Substitutions in a minibinder against a MoaD/ThiS family protein

The target is a MoaD/ThiS family protein from Thermoprotei.

Target sequence: MRLELITPTTGRVVKEVVLKGTVKLSDVVDAVFNELGVKMRYSDLEPYYLVVINGKQLEEGVRWDIIYLDDDDYVVIIPFASGG

Starting binder sequence: DVRRELLELLREVREEFGEDSDAYVFFRILIEQILSSSNPERAREMIRMEGKYFLDYVEEEGEPDPEDIELLERFFDRLEKFLDELASQ

Folding the sequences together gives this model.
Amino acid sequence: MRLELITPTTGRVVKEVVLKGTVKLSDVVDAVFNELGVKMRYSDLEPYYLVVINGKQLEEGVRWDIIYLDDDDYVVIIPFASGG
Amino acid sequence: DVRRELLELLREVREEFGEDSDAYVFFRILIEQILSSSNPERAREMIRMEGKYFLDYVEEEGEPDPEDIELLERFFDRLEKFLDELASQ
């Protein structure tokens, strides 16, 4: 799968992540942070970031640990501090 | 207005640290997020969370000069003051 992540600290990061079967969005994000050496966790982003999966925006408030991805997915995570 | 003041702040960050600096990238992305936000309270929480991780990152990449840390903190304080102005509207 492909992850595009934008944070103020990391800048724009694009990673190709090989998945075996289905994997939680939260686990993919944490694995990427660990690889980058950044101490952030998915839960730090969850309240403040917009997630787009295959061109469709994830609804606000949906937990990332119940979203499952496969190896064909393309995910974009960008800052979005609005509740609207 | 707040938009002009935020863009002026970003210009000052560029002057102090350079357009290729981690600090400029940090504030540019953060300010763009603030300008797109309709929720000042959420923006404030994000500034504090992102600022904490950025300062930790800067310290891990090297030992920054205390003057640079003080300057970054002043930029963060100005950001929060702008959010206070937005919240009062």
């Amino acid at each position: 799968m492909r992850l595009e992540l934008i944070t103020p600290t990391t800048g724009r990061v694009v990673k190709e992540v090989v998945l075996k079967g289905t994997v939680k969005l939260s686990d993919v994000v944490d694995a990427v942070f660990n690889e980058l050496g950044v101490k952030m966790r998915y839960s730090d982003l969850e309240p403040y970031y917009l997630v787009v999966i295959n061109g469709k925006q994830l609804e606000e408030g949906v937990r990332w640990d119940i979203i499952y991805l496969d190896d064909d997915d393309y995910v974009v995570i960008i800052p979005f501090a609005s509740g609207g | 207005d707040v938009r002009r003041e935020l863009l002026e702040l970003l210009r000052e960050v560029r002057e102090e640290f350079g357009e290729d600096s981690d600090a400029y990238v940090f504030f540019r992305i953060l300010i763009e997020q603030i300008l797109s936000s309709s929720n000042p309270e959420r923006a404030r929480e994000m500034i504090r969370m992102e600022g904490k991780y950025f300062l930790d990152y800067v310290e891990e990449e090297g030992e920054p000069d205390p003057e640079d840390i003080e300057l970054l903190e002043r930029f963060f304080d100005r950001l929060e003051k702008f959010l206070d102005e937005l919240a009062s509207q």

All structures and changes in binding described here are computed predictions rather than measurements.

In the starting design, our first reference, Gln33 rests against the target's Pro79 and Phe80, while Glu50 touches target Pro8 and hydrogen-bonds to target Tyr49. Would the Gln33Phe and Glu50Leu variant bind less well than the reference?

Yes, far less well by prediction, so the reference stays. The variant cannot be placed reliably on the target. Leucine cannot form the side-chain hydrogen bond to Tyr49, and phenylalanine may be too bulky, but either substitution could be responsible.

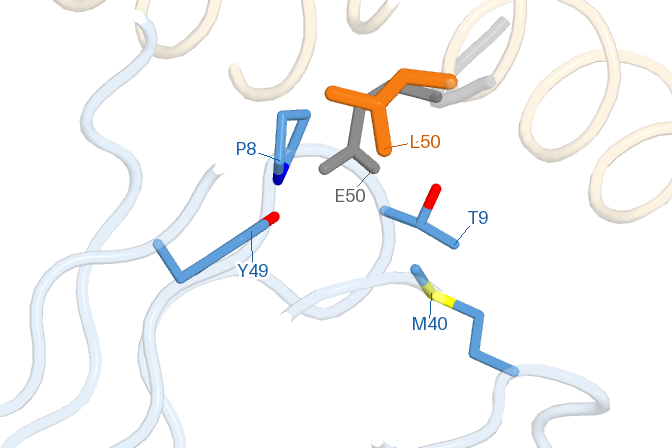
Glu50Leu overlaid on the reference complex, with the old side chain gray, the new one orange, and target Pro8, Thr9, Met40 and Tyr49 blue. The close-ups each come from a single predicted structure, whose polar contacts are dashed; the discussion ignores those that don't recur across predictions.

Binder Val25, in helix 2, grazes target Pro8 and Gly11, and binder Ala43, in helix 3, has no steady contact. Do you think Val25Thr with Ala43Val pushes affinity up or down?

Up, by a large predicted margin, and this variant becomes the reference. Thr25 grazes the same residues, while Val43 now reaches target Phe80. Binder Gln33 gains hydrogen bonds to the target's Ala81 backbone and Ser82, and binder Met46 meets target Tyr49, although binder Ile29 loses target Ile6 and Gly11. Valine's added nonpolar surface against the aromatic ring is a plausible cause, though it is not tested alone.

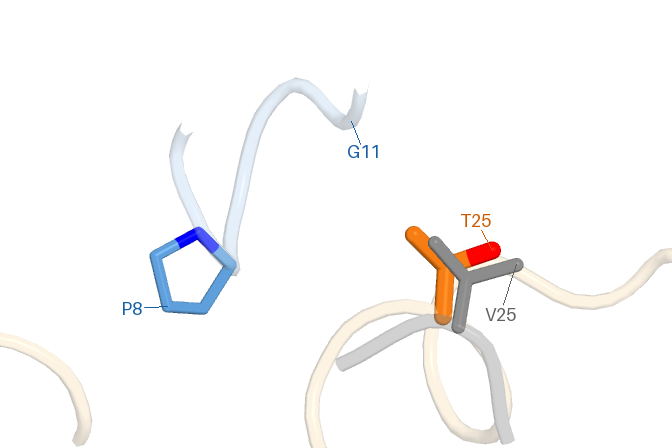
Val25Thr beside target Pro8 and Gly11.

Binder Gln33 now bonds to target Ala81 and Ser82, and binder Ser36 brushes Ala81. In helix 3, Glu45 lies against target Tyr48 and Glu50 bonds to target Tyr49. How does a variant with Gln33Phe, Ser36Tyr, Glu45Phe and Glu50Met bind compared with the reference?

It is predicted to bind much more weakly and is dropped. No dependable bound structure emerges. Replacing four polar side chains with largely hydrophobic ones probably sacrifices hydrogen bonds without supplying a matching fit.

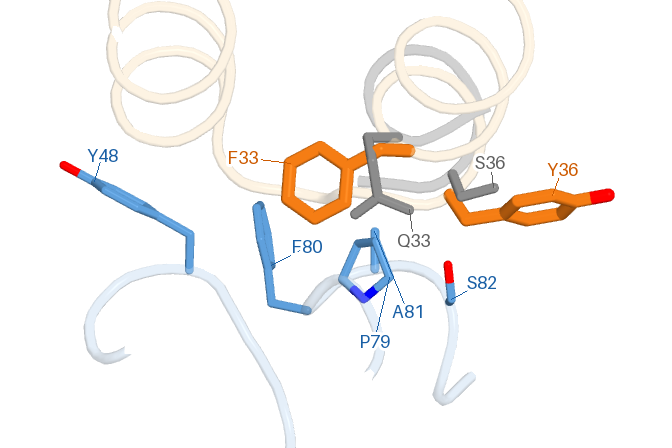
Gln33Phe and Ser36Tyr overlaid on the reference complex, near target Pro79, Phe80, Ala81 and Ser82.

Binder Ala23, in helix 2, makes no lasting contact, and binder Glu45 still rests on target Tyr48. What do Ala23Pro and Glu45Asp do to the strength of the complex?

They strengthen it in the prediction, and both are carried forward. Pro23 has no steady contact either, and Asp45 keeps the same tyrosine partner with a shorter side chain of the same charge. The contacts do not explain the gain.

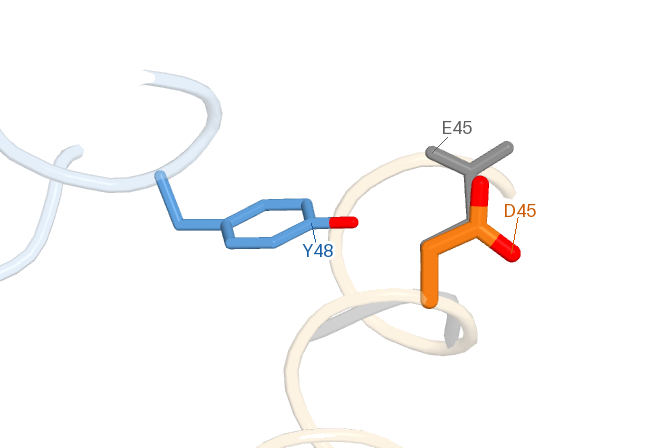
Glu45Asp beside target Tyr48.

Binder Gln33 touches target Pro79 and bonds to Ala81 and Ser82, while Ser37, in the binder's following loop, sits against target Phe80. Is Gln33Tyr with Ser37Tyr worth making?

Probably not, as binding is predicted to fall sharply, and the reference stands. Tyr33 meets target Pro79 and Phe80 but makes neither hydrogen bond, and Tyr37 hardly reaches Phe80. The binder's Arg42, Val43 and Met46 all lose that ring, even as its Ile29 gains target Ile6, Thr7 and Gly11. The bulky tyrosines may push helix 3 away from Phe80.

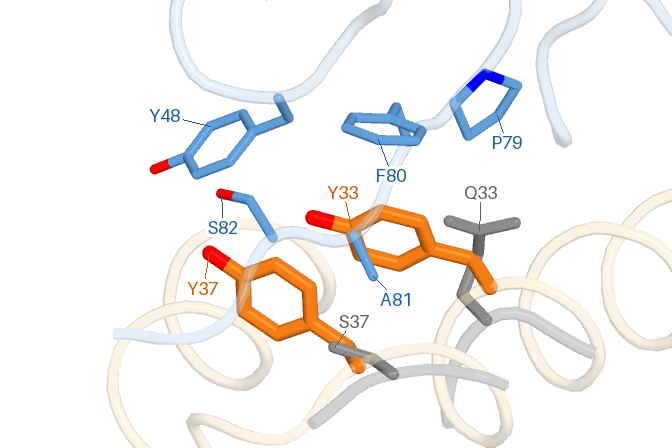
Gln33Tyr and Ser37Tyr near target Tyr48, Pro79, Phe80, Ala81 and Ser82.

Binder Arg42 touches target Tyr48 and Phe80, hydrogen-bonds to the target's Pro47 backbone and forms a salt bridge with target Glu60. Binder Ile29 meets target Pro8, binder Met49 meets target Met40, Asp44 and Tyr48, and the binder's own Glu60 skims target Lys39. What do Ile29Met, Arg42Leu, Met49Leu and Glu60Tyr do to affinity?

They lower predicted affinity greatly and are discarded. The variant's position on the target is uncertain. Arg42Leu is a reasonable suspect because leucine can make neither of arginine's polar interactions, but the other substitutions may contribute.

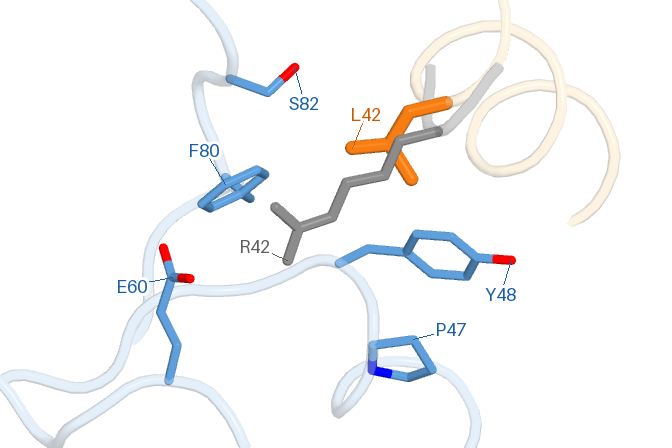
Arg42Leu among target Pro47, Tyr48, Glu60, Phe80 and Ser82.

Binder Ile29 rests on target Pro8, and binder Met46 nestles among target Tyr48, Tyr49, Pro79 and Phe80. Would the Ile29Leu and Met46Val variant bind less well than the reference?

Yes, it is expected to bind far less well, and it is set aside. Leu29 adds target Ile6, but Val46 retains only Tyr48. Binder Gln33 loses its hydrogen bonds and binder Ser37 leaves Phe80, although binder Ser36 picks up the target's Ala81 backbone. Valine is probably too short to fill the space that methionine occupies.

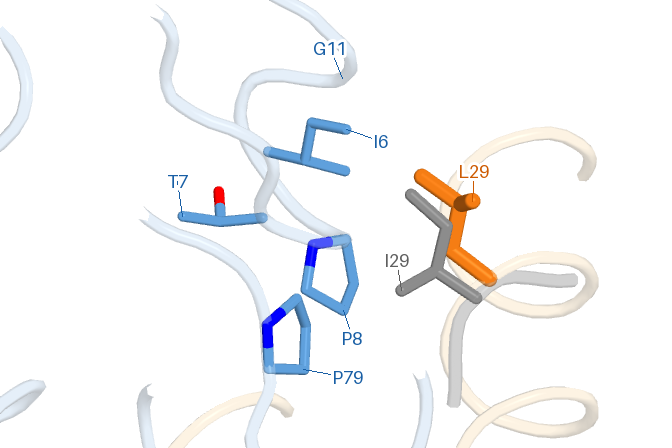
Ile29Leu near target Ile6, Thr7, Pro8, Gly11 and Pro79.

Binder Met46 sits in that same cluster of target rings, and binder Glu60 only just reaches target Lys39. In your view, does Met46Glu with Glu60Asp move affinity up or down?

Down, and steeply, according to the calculation, so neither is kept. There is no trustworthy bound arrangement to inspect. Placing a carboxylate among largely nonpolar rings is likely costly, because the charge must give up its surrounding water.

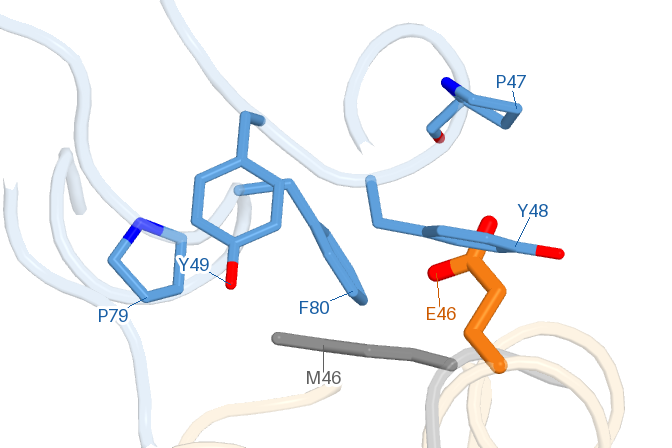
Met46Glu overlaid on the reference complex, among target Tyr48, Tyr49, Pro79 and Phe80.

The binder's Val43 and Met46 both press on target Phe80, with Met46 also reaching target Tyr48, Tyr49 and Pro79. How would you describe binding by the Val43Lys and Met46Ile variant relative to the reference?

Its modelled binding is far weaker, and the reference is unchanged. The variant finds no convincing placement. Lysine brings charge to a hydrophobic contact, and isoleucine is shorter than methionine and branches near the backbone, so either could spoil the fit.

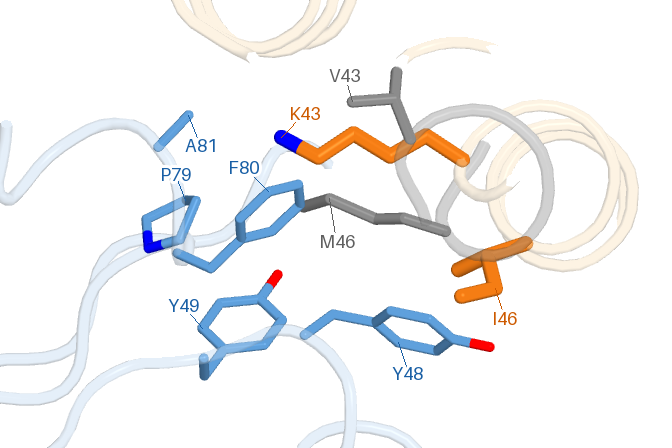
Met46Ile and Val43Lys overlaid on the reference complex, near target Tyr48, Tyr49, Pro79 and Phe80.

Binder Glu5, in helix 1, has no regular target partner, while binder Tyr57, in helix 3, touches target Thr9 and Val38. What do Glu5Lys and Tyr57Met do to the strength of the complex?

They are predicted to strengthen it, giving a new reference. Lys5 makes no steady contact, and Met57 keeps only Thr9. Binder Glu50, however, gains hydrogen bonds with Thr9 that involve each residue's backbone, and binder Met46 reaches target Pro8. The flexible methionine may let helix 3 settle against this target loop, though an effect of the charge reversal cannot be excluded.

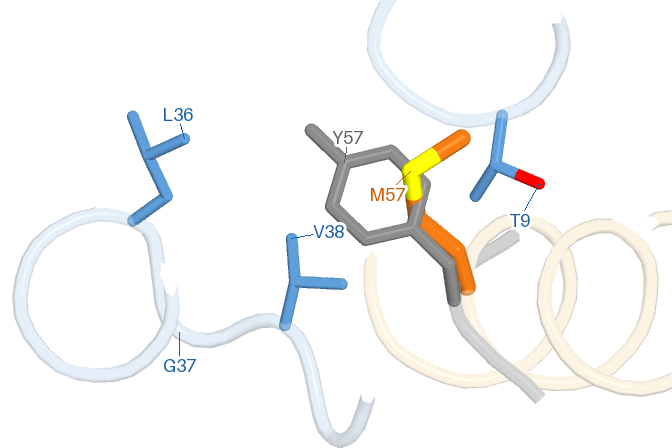
Tyr57Met near target Thr9, Leu36, Gly37 and Val38.

The binder's Val43, Asp45 and Met57 touch target Phe80, Tyr48 and Thr9 respectively, while its Leu83, in helix 4, has no steady contact. Are Val43Ala, Asp45Glu, Met57Tyr and Leu83Ile worth making together?

Probably not, since a large loss of binding is predicted, and they are rejected. Glu45 hydrogen-bonds to Tyr48, Tyr57 touches Thr9, and Ile83 gains no partner. Ala43 and binder Ser37 lack contact with Phe80, and binder Gln33 loses its hydrogen bonds. Those bonds arrive with Val43 and vanish here even though binder Thr25 remains, which suggests that valine helps seat this region.

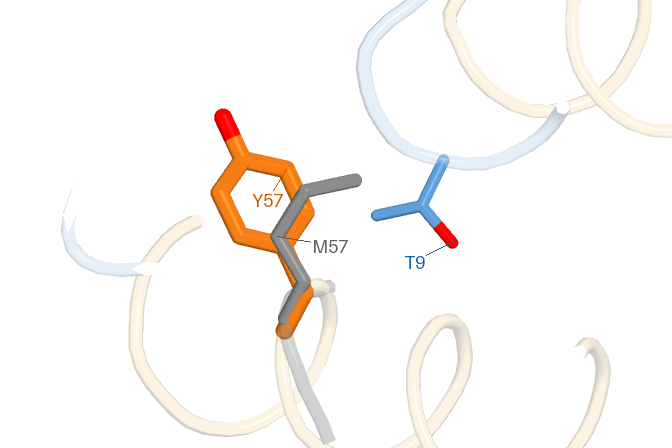
Met57Tyr beside target Thr9.

Binder Leu30 touches target Pro8, and binder Ser37 touches target Phe80. Binder Arg42 engages target Pro47, Tyr48, Glu60 and Phe80, while binder Glu50 bonds to target Thr9 and Tyr49. What do Leu30Met, Ser37Val, Arg42Tyr and Glu50His do to affinity?

They lower it substantially in the prediction, so the reference holds. Met30 keeps Pro8, and His50 preserves the hydrogen bonds except that to Thr9's backbone. Val37 merely skims target Phe80 and Ser82, and Tyr42 keeps only Phe80, which the binder's Val43 and Met46 both lose. The missing salt bridge and looser fit around Phe80 probably both matter.

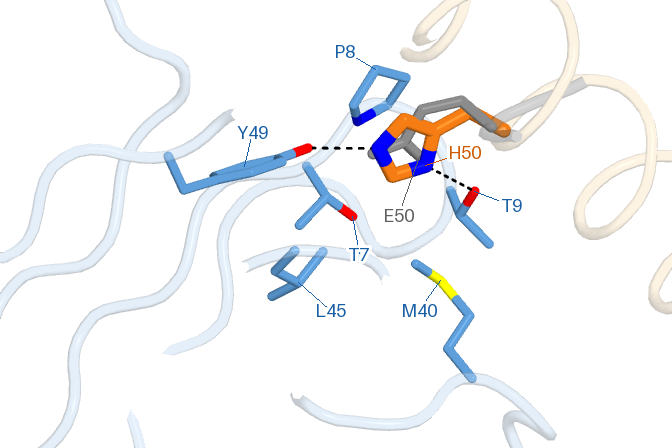
Glu50His among target Thr7, Pro8, Thr9, Met40 and Tyr49.

Binder Ile29 lies against target Pro8, and binder Asp45 against target Tyr48. Would the Ile29Lys and Asp45Tyr variant bind less well than the reference?

Yes, computed binding is far poorer, and the pair is left behind. With no reliable structure for the complex, the cause is uncertain. Lysine's charge may suit the nonpolar proline poorly, and tyrosine may crowd Tyr48.

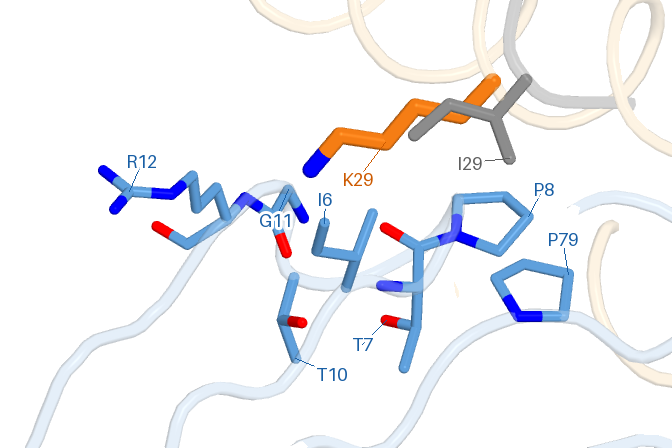
Ile29Lys overlaid on the reference complex, near target Ile6, Thr7, Pro8, Gly11 and Arg12.

Binder Ser36 grazes target Ala81, and binder Asp45 touches target Tyr48. Binder Met46 spans target Pro8, Tyr48, Tyr49, Pro79 and Phe80, while binder Lys52 has no steady partner. Which way do you expect Ser36Asn, Asp45Pro, Met46Phe and Lys52Pro to push affinity?

Down, by a wide predicted margin, and none is retained. Asn36 grazes target Ser82, Pro45 keeps Tyr48, Phe46 misses Phe80, and Pro52 gains no partner. Hydrogen bonds from binder Gln33 to target Ser82 and from binder Arg42 to target Pro47 disappear. Proline lacks a backbone hydrogen-bond donor, so these two may distort helix 3, which makes Phe46 hard to judge.

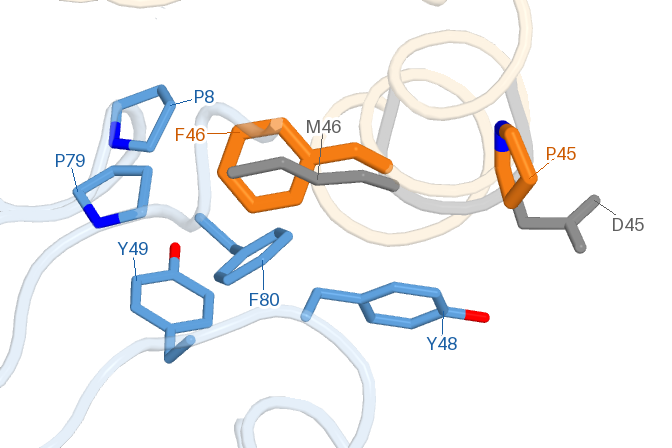
Met46Phe and Asp45Pro near target Pro8, Tyr48, Tyr49, Pro79 and Phe80.

Binder Ser36 lightly touches target Ala81, and binder Phe54, in helix 3, brushes target Pro8 and Thr9. How does the Ser36Trp and Phe54Asn variant bind compared with the reference?

It is predicted to bind much more weakly and is not adopted. Its bound orientation is unresolved. Tryptophan may not fit where serine does, and asparagine may remove hydrophobic support from the binder's fold or the interface.

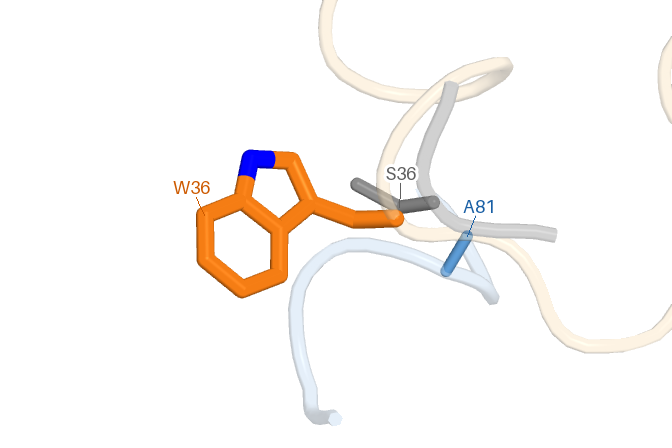
Ser36Trp overlaid on the reference complex, beside target Ala81.

Binder Leu30 rests on target Pro8, whereas the binder's Asp56 and Glu61 in helix 3 and Asp68 in helix 4 have no consistent contacts. What do Leu30Ser, Asp56Glu, Glu61Arg and Asp68Gly do to the strength of the complex?

They strengthen the modelled complex, and the variant becomes the reference. Glu56 forms a salt bridge with target Lys39, and Arg61 hydrogen-bonds to the target's Leu36 backbone. Ser30 only grazes Pro8, and Gly68 has no steady contact. Binder Phe26 and Ile29 gain target Thr9 and Thr7 respectively, while binder Met46 loses target Pro8 and Pro79, and binder Met49 loses target Met40. The new polar contacts of the longer side chains may outweigh the lost packing, although no substitution is isolated.

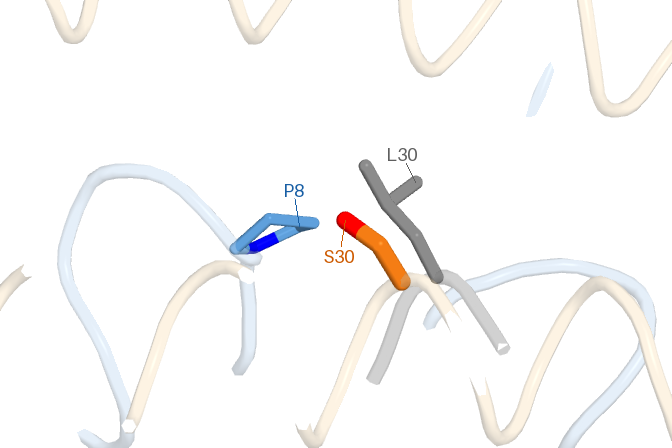
Leu30Ser beside target Pro8.

This last variant is the best overall, with a confidently modelled interface and far better predicted binding than the starting design.

Final binder sequence: DVRRKLLELLREVREEFGEDSDPYTFFRISIEQILSSSNPERVRDMIRMEGKYFLEMVEERGEPDPEGIELLERFFDRLEKFLDELASQ

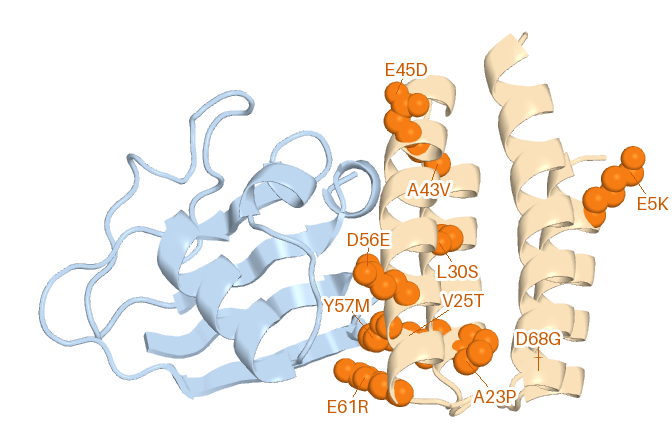
The final complex, with the target pale blue, the binder pale orange, and side chains that differ from the start as orange spheres.

The predictions favor a binder that covers target Tyr48 and Phe80 with moderately sized hydrophobic side chains: valine at 43 and flexible methionines at 46 and 49, flanked by small Ser37 and Asp45. The target's Pro8 and Thr9 loop takes further nonpolar cover from binder Phe26, Ile29, Phe54 and Met57.

Around this packing, they favor well-placed polar groups. Binder Gln33 bonds to target Ala81 and Ser82, Arg42 to target Pro47 and Glu60, Glu50 to target Thr9 and Tyr49, and Tyr53 to target Asp44. Long charged side chains at binder positions 56 and 61 reach target Lys39 and the Leu36 backbone.

They disfavor variants with aromatic residues at binder positions 33, 36 or 37, charges at 29, 43 or 46, prolines within helix 3, or replacements for Arg42, Met46 or Glu50. Because every variant combines substitutions, these preferences are firmest where they recur, as at positions 33, 46 and 50.